Interviewer: The target is Auxin-induced protein 15A-like from Mesangiospermae, possibly a single domain of it.

Target sequence: MLYYDSVAEMPKNQSDEQRRTAPKGHFVVYVGSSRRRFVVPTSYLKNPNFQQLLEESAEEYGFNNPMGIVLPCDESTFERLTAFLDRCSS

Starting nanobody sequence: EVQLVESGGGLVQPGGSLTLSCAASGFTISFYAMAWYRQAPGKKRELVAFIGRLGLTIYMDSVKGRFTISRDNAKNSVYLQMNSLRAEDTAVYYCAAIHPETKETSWGQGTLVTVSS

The two are predicted to dock like this:
């Protein structure tokens, strides 16, 4: 199950902590050249393809990136992965 | 035998701190993502913090800025530093090893944290 943060809901230029808020059982990742914000369920953390993206993120951006978790893939690739995960992980 | 053993739980007042430890035996944590989960009475078990093999950390918003997960692969151990504790943090805390290839999760027995209000 994929949640995303709508642009109309986001406050303008708030602190990174406010922009990283997610519902219970979810966390925030940033994807693509625009760093689009996605809210994803913690169940994805058990999936090997998603864990591989996290490892690639750590290798490319470090594990203490002040921008938060940035995934090294484009938005369309990420959305296809999440659609797959939602069907397999439910 | 594969074991995860949590320790460091107890009774603490609001605003207090605790450090939870998780010692693994029978396997090497360096190949695994590790996590802390918690379960309050009448609630579903929920992720608290996650740490990847390379050290990338993920925190639930309810604990971000107050809790810190760390791993020490040489000691085969994982830690959760809990600061600014609140009554809502009262739960049994579980250490978990997440097997990326098998999707199997190995769990500890849990350690109780009680934050009295």
């Amino acid at each position: 199950m994929l949640y995303y943060d709508s642009v109309a809901e986001m406050p303008k230029n708030q602190s990174d902590e406010q922009r990283r808020t997610a519902p219970k059982g979810h966390f925030v990742v940033y994807v693509g050249s625009s760093r689009r914000r996605f809210v994803v369920p913690t169940s994805y953390l058990k999936n090997p393809n998603f864990q591989q993206l996290l490892e690639e993120s750590a290798e490319e951006y470090g594990f203490n990136n002040p921008m938060g978790i940035v995934l090294p893939c484009d938005e369309s690739t990420f959305e296809r992965l999440t659609a797959f995960l939602d069907r397999c992980s439910s | 035998e594969v074991q995860l053993v949590e320790s460091g739980g107890g009774l603490v007042q609001p605003g207090g701190s605790l450090t939870l430890s998780c010692a693994a035996s029978g396997f090497t944590i360096s190949f695994y993502a590790m996590a802390w989960y918690r379960q309050a009475p009448g609630k579903k078990r929920e992720l608290v913090a996650f740490i990847g093999r390379l050290g990338l950390t993920i925190y639930m918003d309810s604990v971000k800025g107050r809790f810190t997960i760390s791993r020490d692969n040489a000691k085969n151990s994982v830690y959760l530093q809990m600061n600014s504790l609140r009554a809502e943090d009262t739960a049994v805390y579980y250490c978990a090893a997440i097997h990326p290839e098998t999707k199997e999760t190995s769990w500890g027995q849990g350690t109780l944290v009680t934050v009295s209000s």

All structures and binding effects here are computed predictions, with nothing measured by experiment.

What happens when binder Ile98 changes to Arg?

Designer: The mutation is predicted to weaken binding greatly. Ile98, in the CDR3 loop, rests against target Lys46, and with Arg there is no reliable placement of the binder. Setting one positive charge beside another is a plausible cause. The starting design remains the baseline.

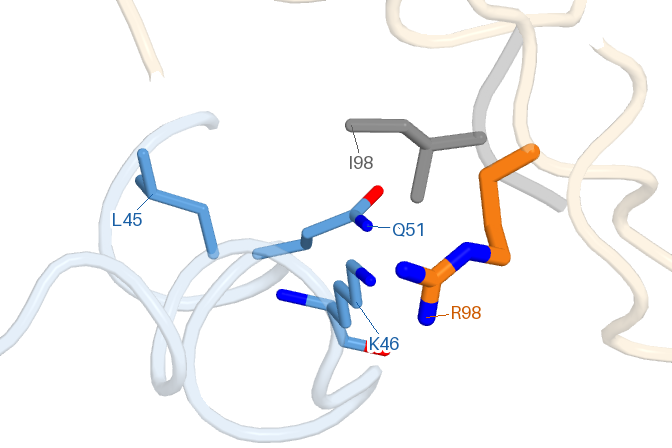
Binder Ile98 to Arg is overlaid on the baseline pose near target Leu45, Lys46 and Gln51, with the old side chain gray, the new one orange and target residues blue. Only one of the repeated predictions is pictured each time, with dashes for its possible hydrogen bonds; the discussion ignores those that don't recur across predictions.

Interviewer: How does the binder fare with Gly55 to Gln and Thr105 to Gln together?

Designer: It is about level by the score, so neither mutation is kept. In CDR2, Gln55 lies against target Phe63, which glycine only grazes. In CDR3, position 105 just brushes target Lys46 with either side chain. The added contact brings the pair no evident benefit.

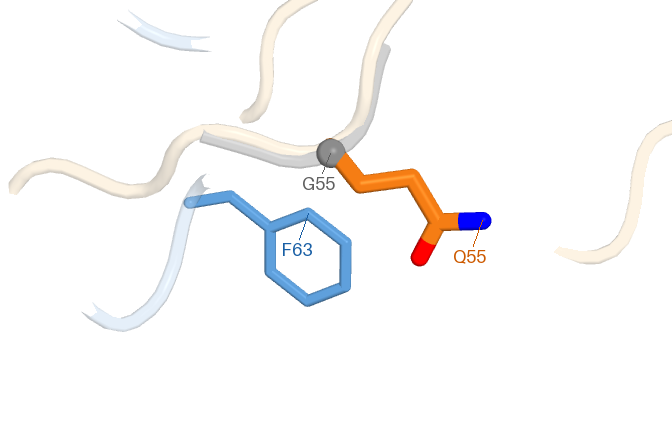
Binder Gly55 to Gln is shown with target Phe63.

Interviewer: And binder Leu54 to Asp?

Designer: That is expected to hurt badly, and the baseline stays. This CDR2 leucine leans on target Glu55 and Glu59, whereas the Asp design has no dependable pose. I infer that the two glutamates accept a hydrocarbon neighbour but repel another acid.

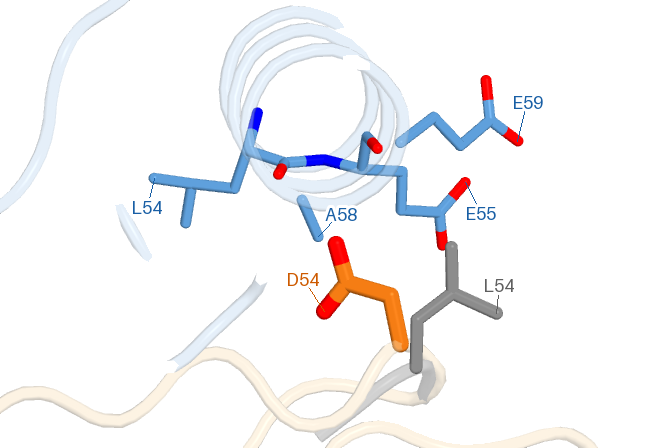
Binder Leu54 to Asp is overlaid on the baseline pose beside target Leu54, Glu55, Ala58 and Glu59.

Interviewer: What about binder Gly55 to Val?

Designer: The modelled interface deteriorates sharply, so glycine stays. It makes only glancing contact with target Phe63, yet Val leaves the binder's placement uncertain. Size alone is an unlikely reason, since Gln is tolerated in the earlier pair. Valine branches right next to the backbone, which may not suit the shape of this loop.

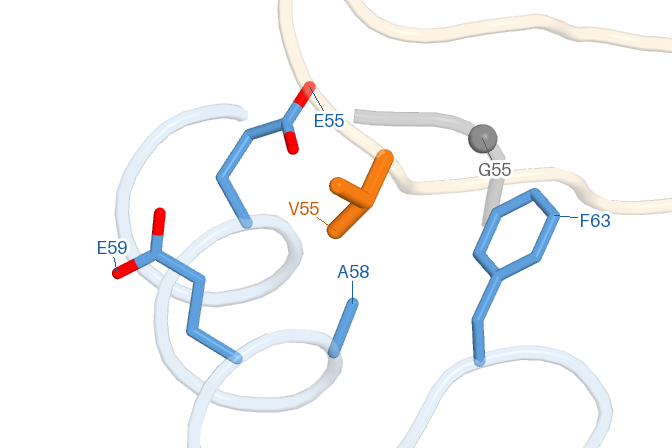
Binder Gly55 to Val appears with target Glu55, Ala58, Glu59 and Phe63.

Interviewer: What does binder Arg53 to Leu do?

Designer: This design is far inferior by the score and is set aside. Arg53, in CDR2, forms a salt bridge with target Glu55. Leucine cannot pair with that charge, and no trustworthy pose emerges, which suggests that the bridge helps anchor the loop.

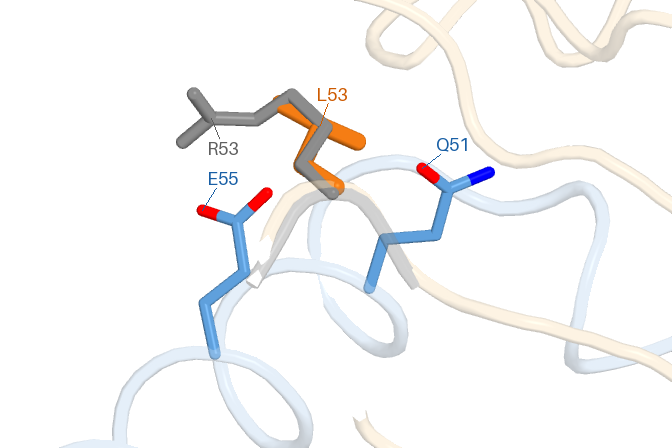
Binder Arg53 to Leu is laid onto the baseline pose near target Gln51 and Glu55.

Interviewer: How about binder Phe50 to Leu?

Designer: Binding is predicted to weaken substantially, so Phe is retained. Its ring, at the start of CDR2, sits against target Leu45 and Leu54, both in helices. With Leu the complex is poorly defined. Although still hydrophobic, leucine probably lacks the breadth to cover the same surface.

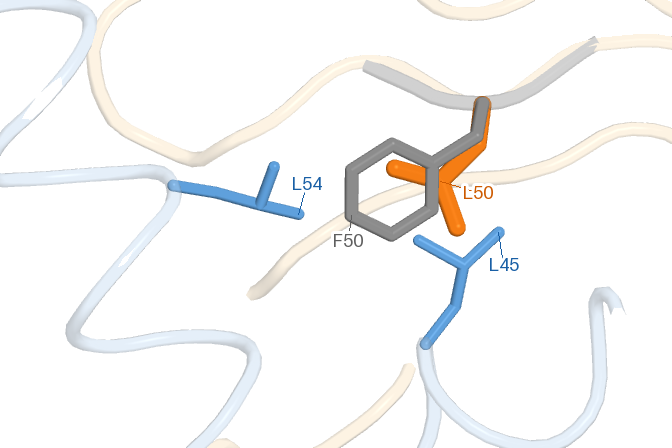
Binder Phe50 to Leu is overlaid on the baseline pose with target Leu45 and Leu54.

Interviewer: And binder Ile58 to Trp?

Designer: It is expected to hurt a great deal and is not kept. Ile58, in CDR2, nestles among target Phe27, Leu54 and Ile69, while the Trp design cannot be placed reliably. The double ring may be too bulky for this hydrophobic patch.

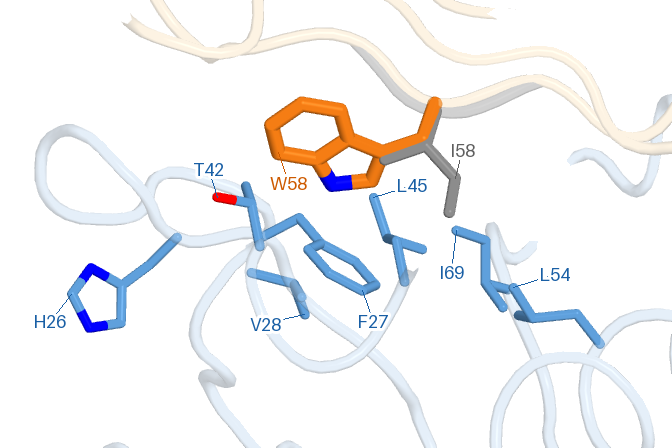
Binder Ile58 to Trp is laid onto the baseline pose among target residues including Phe27, Leu45, Leu54 and Ile69.

Interviewer: What comes of combining Phe31 to Asn with Leu54 to Val in the binder?

Designer: The design is superior by the score and becomes the baseline, carrying both mutations forward. Position 31, in CDR1, has no consistent target contact before or after. At binder position 54, leucine's contacts with target Glu55 and Glu59 give way to valine's with target Phe63. Unlike Asp, Val stays nonpolar, which may suit that aromatic neighbour. Neither mutation appears alone, though, so neither can take the credit.

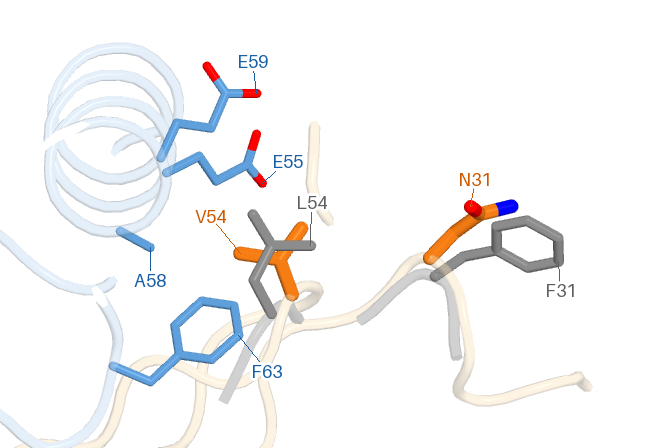
Binder Leu54 to Val and Phe31 to Asn are shown with target Glu55, Ala58, Glu59 and Phe63.

Interviewer: What follows from binder Lys103 to Gly?

Designer: The mutation is predicted to strengthen binding, and it joins the baseline. In CDR3, Lys103 lies against target Pro48, while Gly only skims target Lys46. Reduced contact does not itself explain the gain. Removing a long, positive side chain near that target lysine may ease repulsion or crowding.

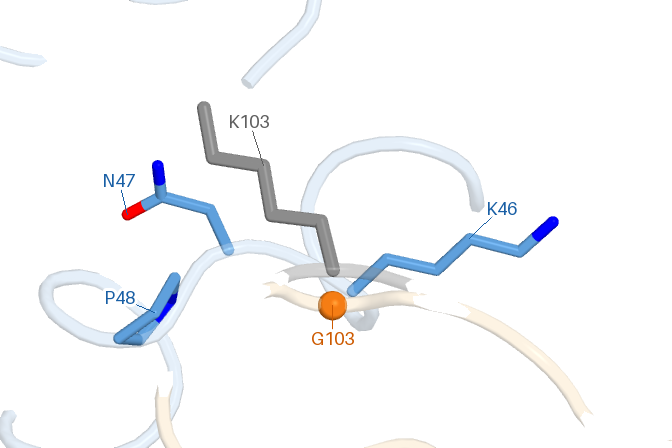
Binder Lys103 to Gly appears beside target Lys46, Asn47 and Pro48.

Interviewer: And binder Glu104 to Ser?

Designer: Predicted binding is essentially unchanged, so the baseline keeps Glu. Neither side chain at this CDR3 position engages the target steadily. Elsewhere, binder Leu56 picks up contact with target Phe63, without a clear advantage.

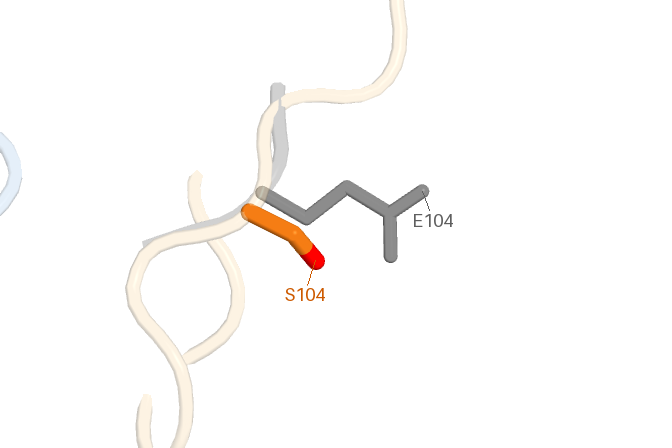
Binder Glu104 to Ser is shown, with no target residue near enough to draw.

Interviewer: How do binder Phe50 to Ile and Gly103 to Ala fare together?

Designer: The pair is far inferior by the score, and both are dropped. In the baseline, Phe50 meets target Leu45 and Leu54, and Gly103 lightly touches target Lys46. The new design has no credible pose. The earlier Leu result at position 50 makes loss of the ring my main suspect, but Ala103 could contribute.

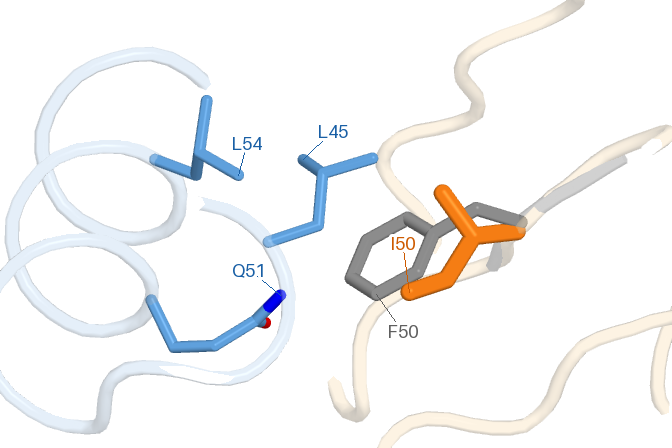
Binder Phe50 to Ile is shown with target Leu45, Gln51 and Leu54.

Interviewer: What about binder Leu56 to Gly with Thr105 to Glu?

Designer: The modelled interface deteriorates severely, leaving the baseline as it is. Leu56, in CDR2, presses against target Leu54 and Ala58, whereas Gly merely grazes target Ala58 and Phe63. Meanwhile, Glu105 turns a faint contact with target Lys46 into close packing and a salt bridge. The lost hydrophobic contact probably outweighs the new charge pair, although their effects cannot be separated here.

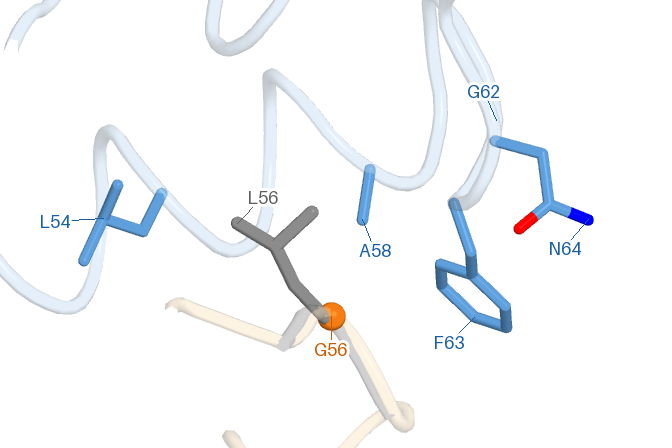
Binder Leu56 to Gly appears with target Leu54, Ala58, Gly62, Phe63 and Asn64.

Interviewer: What is the effect of binder Thr57 to Pro?

Designer: It is predicted to weaken binding greatly, so Thr stays. This CDR2 threonine hydrogen bonds to target Asn64. With Pro, the binder adopts a different pose, in which that position just reaches target Ser33. Proline lacks both the hydroxyl and the backbone amide hydrogen, and it restricts the backbone, any of which could upset the original arrangement.

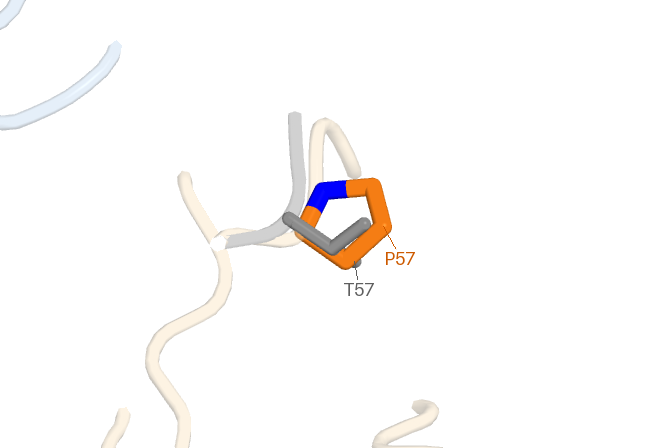
Binder Thr57 to Pro is shown with the baseline binder laid onto the new pose and no target residue close enough to draw.

Interviewer: And binder Ala33 to Ser?

Designer: The design roughly ties with the baseline by the score and is not adopted. In CDR1, alanine's slight contact with target Gln51 becomes a hydrogen bond. Binder Lys43 also no longer sits close to the like charge of target Lys24. Both look favorable, but a new hydrogen bond may only repay the cost of displacing water.

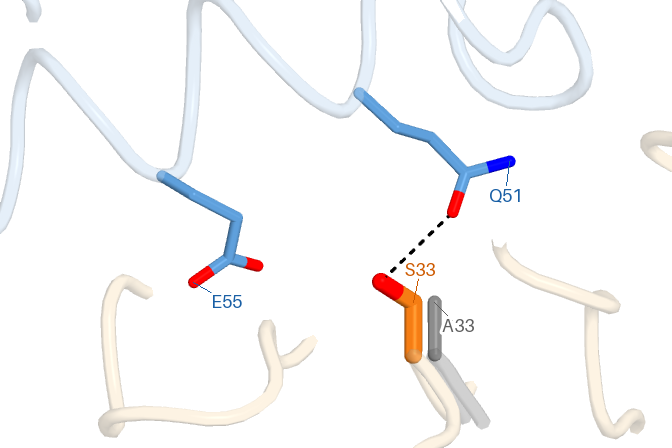
Binder Ala33 to Ser is shown near target Gln51 and Glu55.

Interviewer: How does binder Gly103 to Ser compare?

Designer: It is expected to make little difference, so Gly remains. Where glycine hardly reaches target Lys46, Ser rests against it and hydrogen bonds to its backbone. Their similar standing suggests that being small and uncharged matters more here than making those contacts.

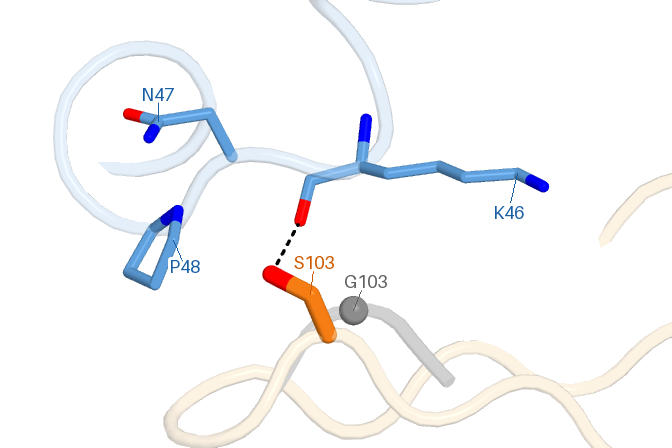
Binder Gly103 to Ser appears with target Lys46, Asn47 and Pro48.

Interviewer: What happens with binder Gly52 to Thr?

Designer: The modelled interface improves, and this design becomes the baseline. Gly52, in CDR2, has no lasting target contact, whereas Thr settles against target Leu54. Binder Phe50 trades its contact with that leucine for one with target Gln51, and binder Leu56 gains target Phe63. Threonine plausibly fills spare room and lets its neighbours repack.

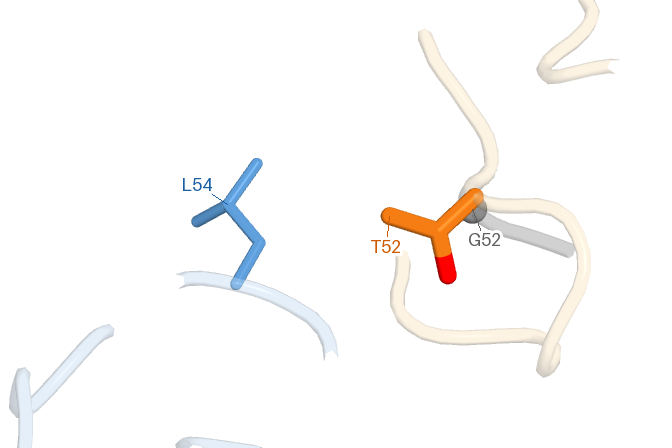
Binder Gly52 to Thr is shown beside target Leu54.

Interviewer: Which design ranks highest overall?

Designer: The one carrying binder Phe31 to Asn, Gly52 to Thr, Leu54 to Val and Lys103 to Gly. It is far superior to the start by the score, and its interface is predicted with confidence.

Its sequence is: EVQLVESGGGLVQPGGSLTLSCAASGFTISNYAMAWYRQAPGKKRELVAFITRVGLTIYMDSVKGRFTISRDNAKNSVYLQMNSLRAEDTAVYYCAAIHPETGETSWGQGTLVTVSS

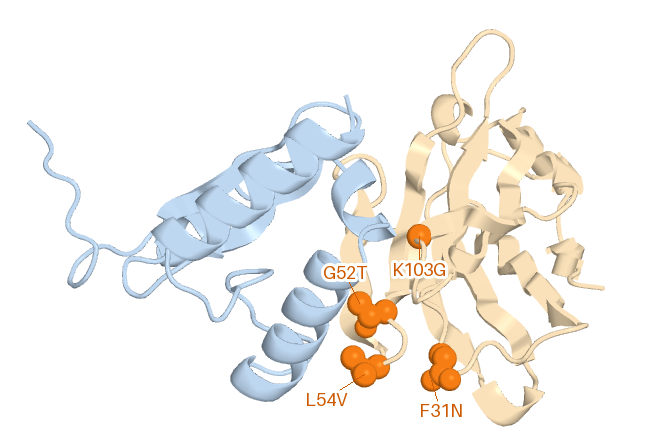
The whole final complex is shown with the target pale blue, the binder pale orange and the side chains that differ from the start as orange spheres.

Interviewer: What does this target want from a binder?

Designer: The predictions favor a closely fitted, largely hydrophobic CDR2. That means an aromatic ring at binder position 50 against target Leu45 and Gln51, and a compact Thr52 against target Leu54. Binder Leu56 covers target Leu54, Ala58, Phe63 and Ile69, while a medium-sized aliphatic residue, binder Ile58, meets target Phe27, Leu54 and Ile69. Beside target Glu55, the favored binder residues are a positive Arg53 for the salt bridge and a nonpolar Val54, which touches that glutamate in the final model.

In CDR3, the predictions favor nonpolar Ile98 against target Lys46, to which binder Thr105 also hydrogen bonds, and a small, neutral Gly or Ser at 103. The binder framework contributes too, although no mutation probes it. Its Glu46 pairs with target Lys24, its Leu47 and Met60 contact target Thr42, and its Asp61 meets target Thr21 and the backbone of target Ala22.

On the binder, the predictions argue against Asp at 54 or Arg at 98, where like charges would meet. They also disfavor losing Arg53 or the ring at 50, Trp at 58, Val at 55, Pro at 57 and, less certainly, stripping the side chain from 56. An extra hydrogen bond or salt bridge does not guarantee a predicted gain, so preserving the fit of CDR2 comes first.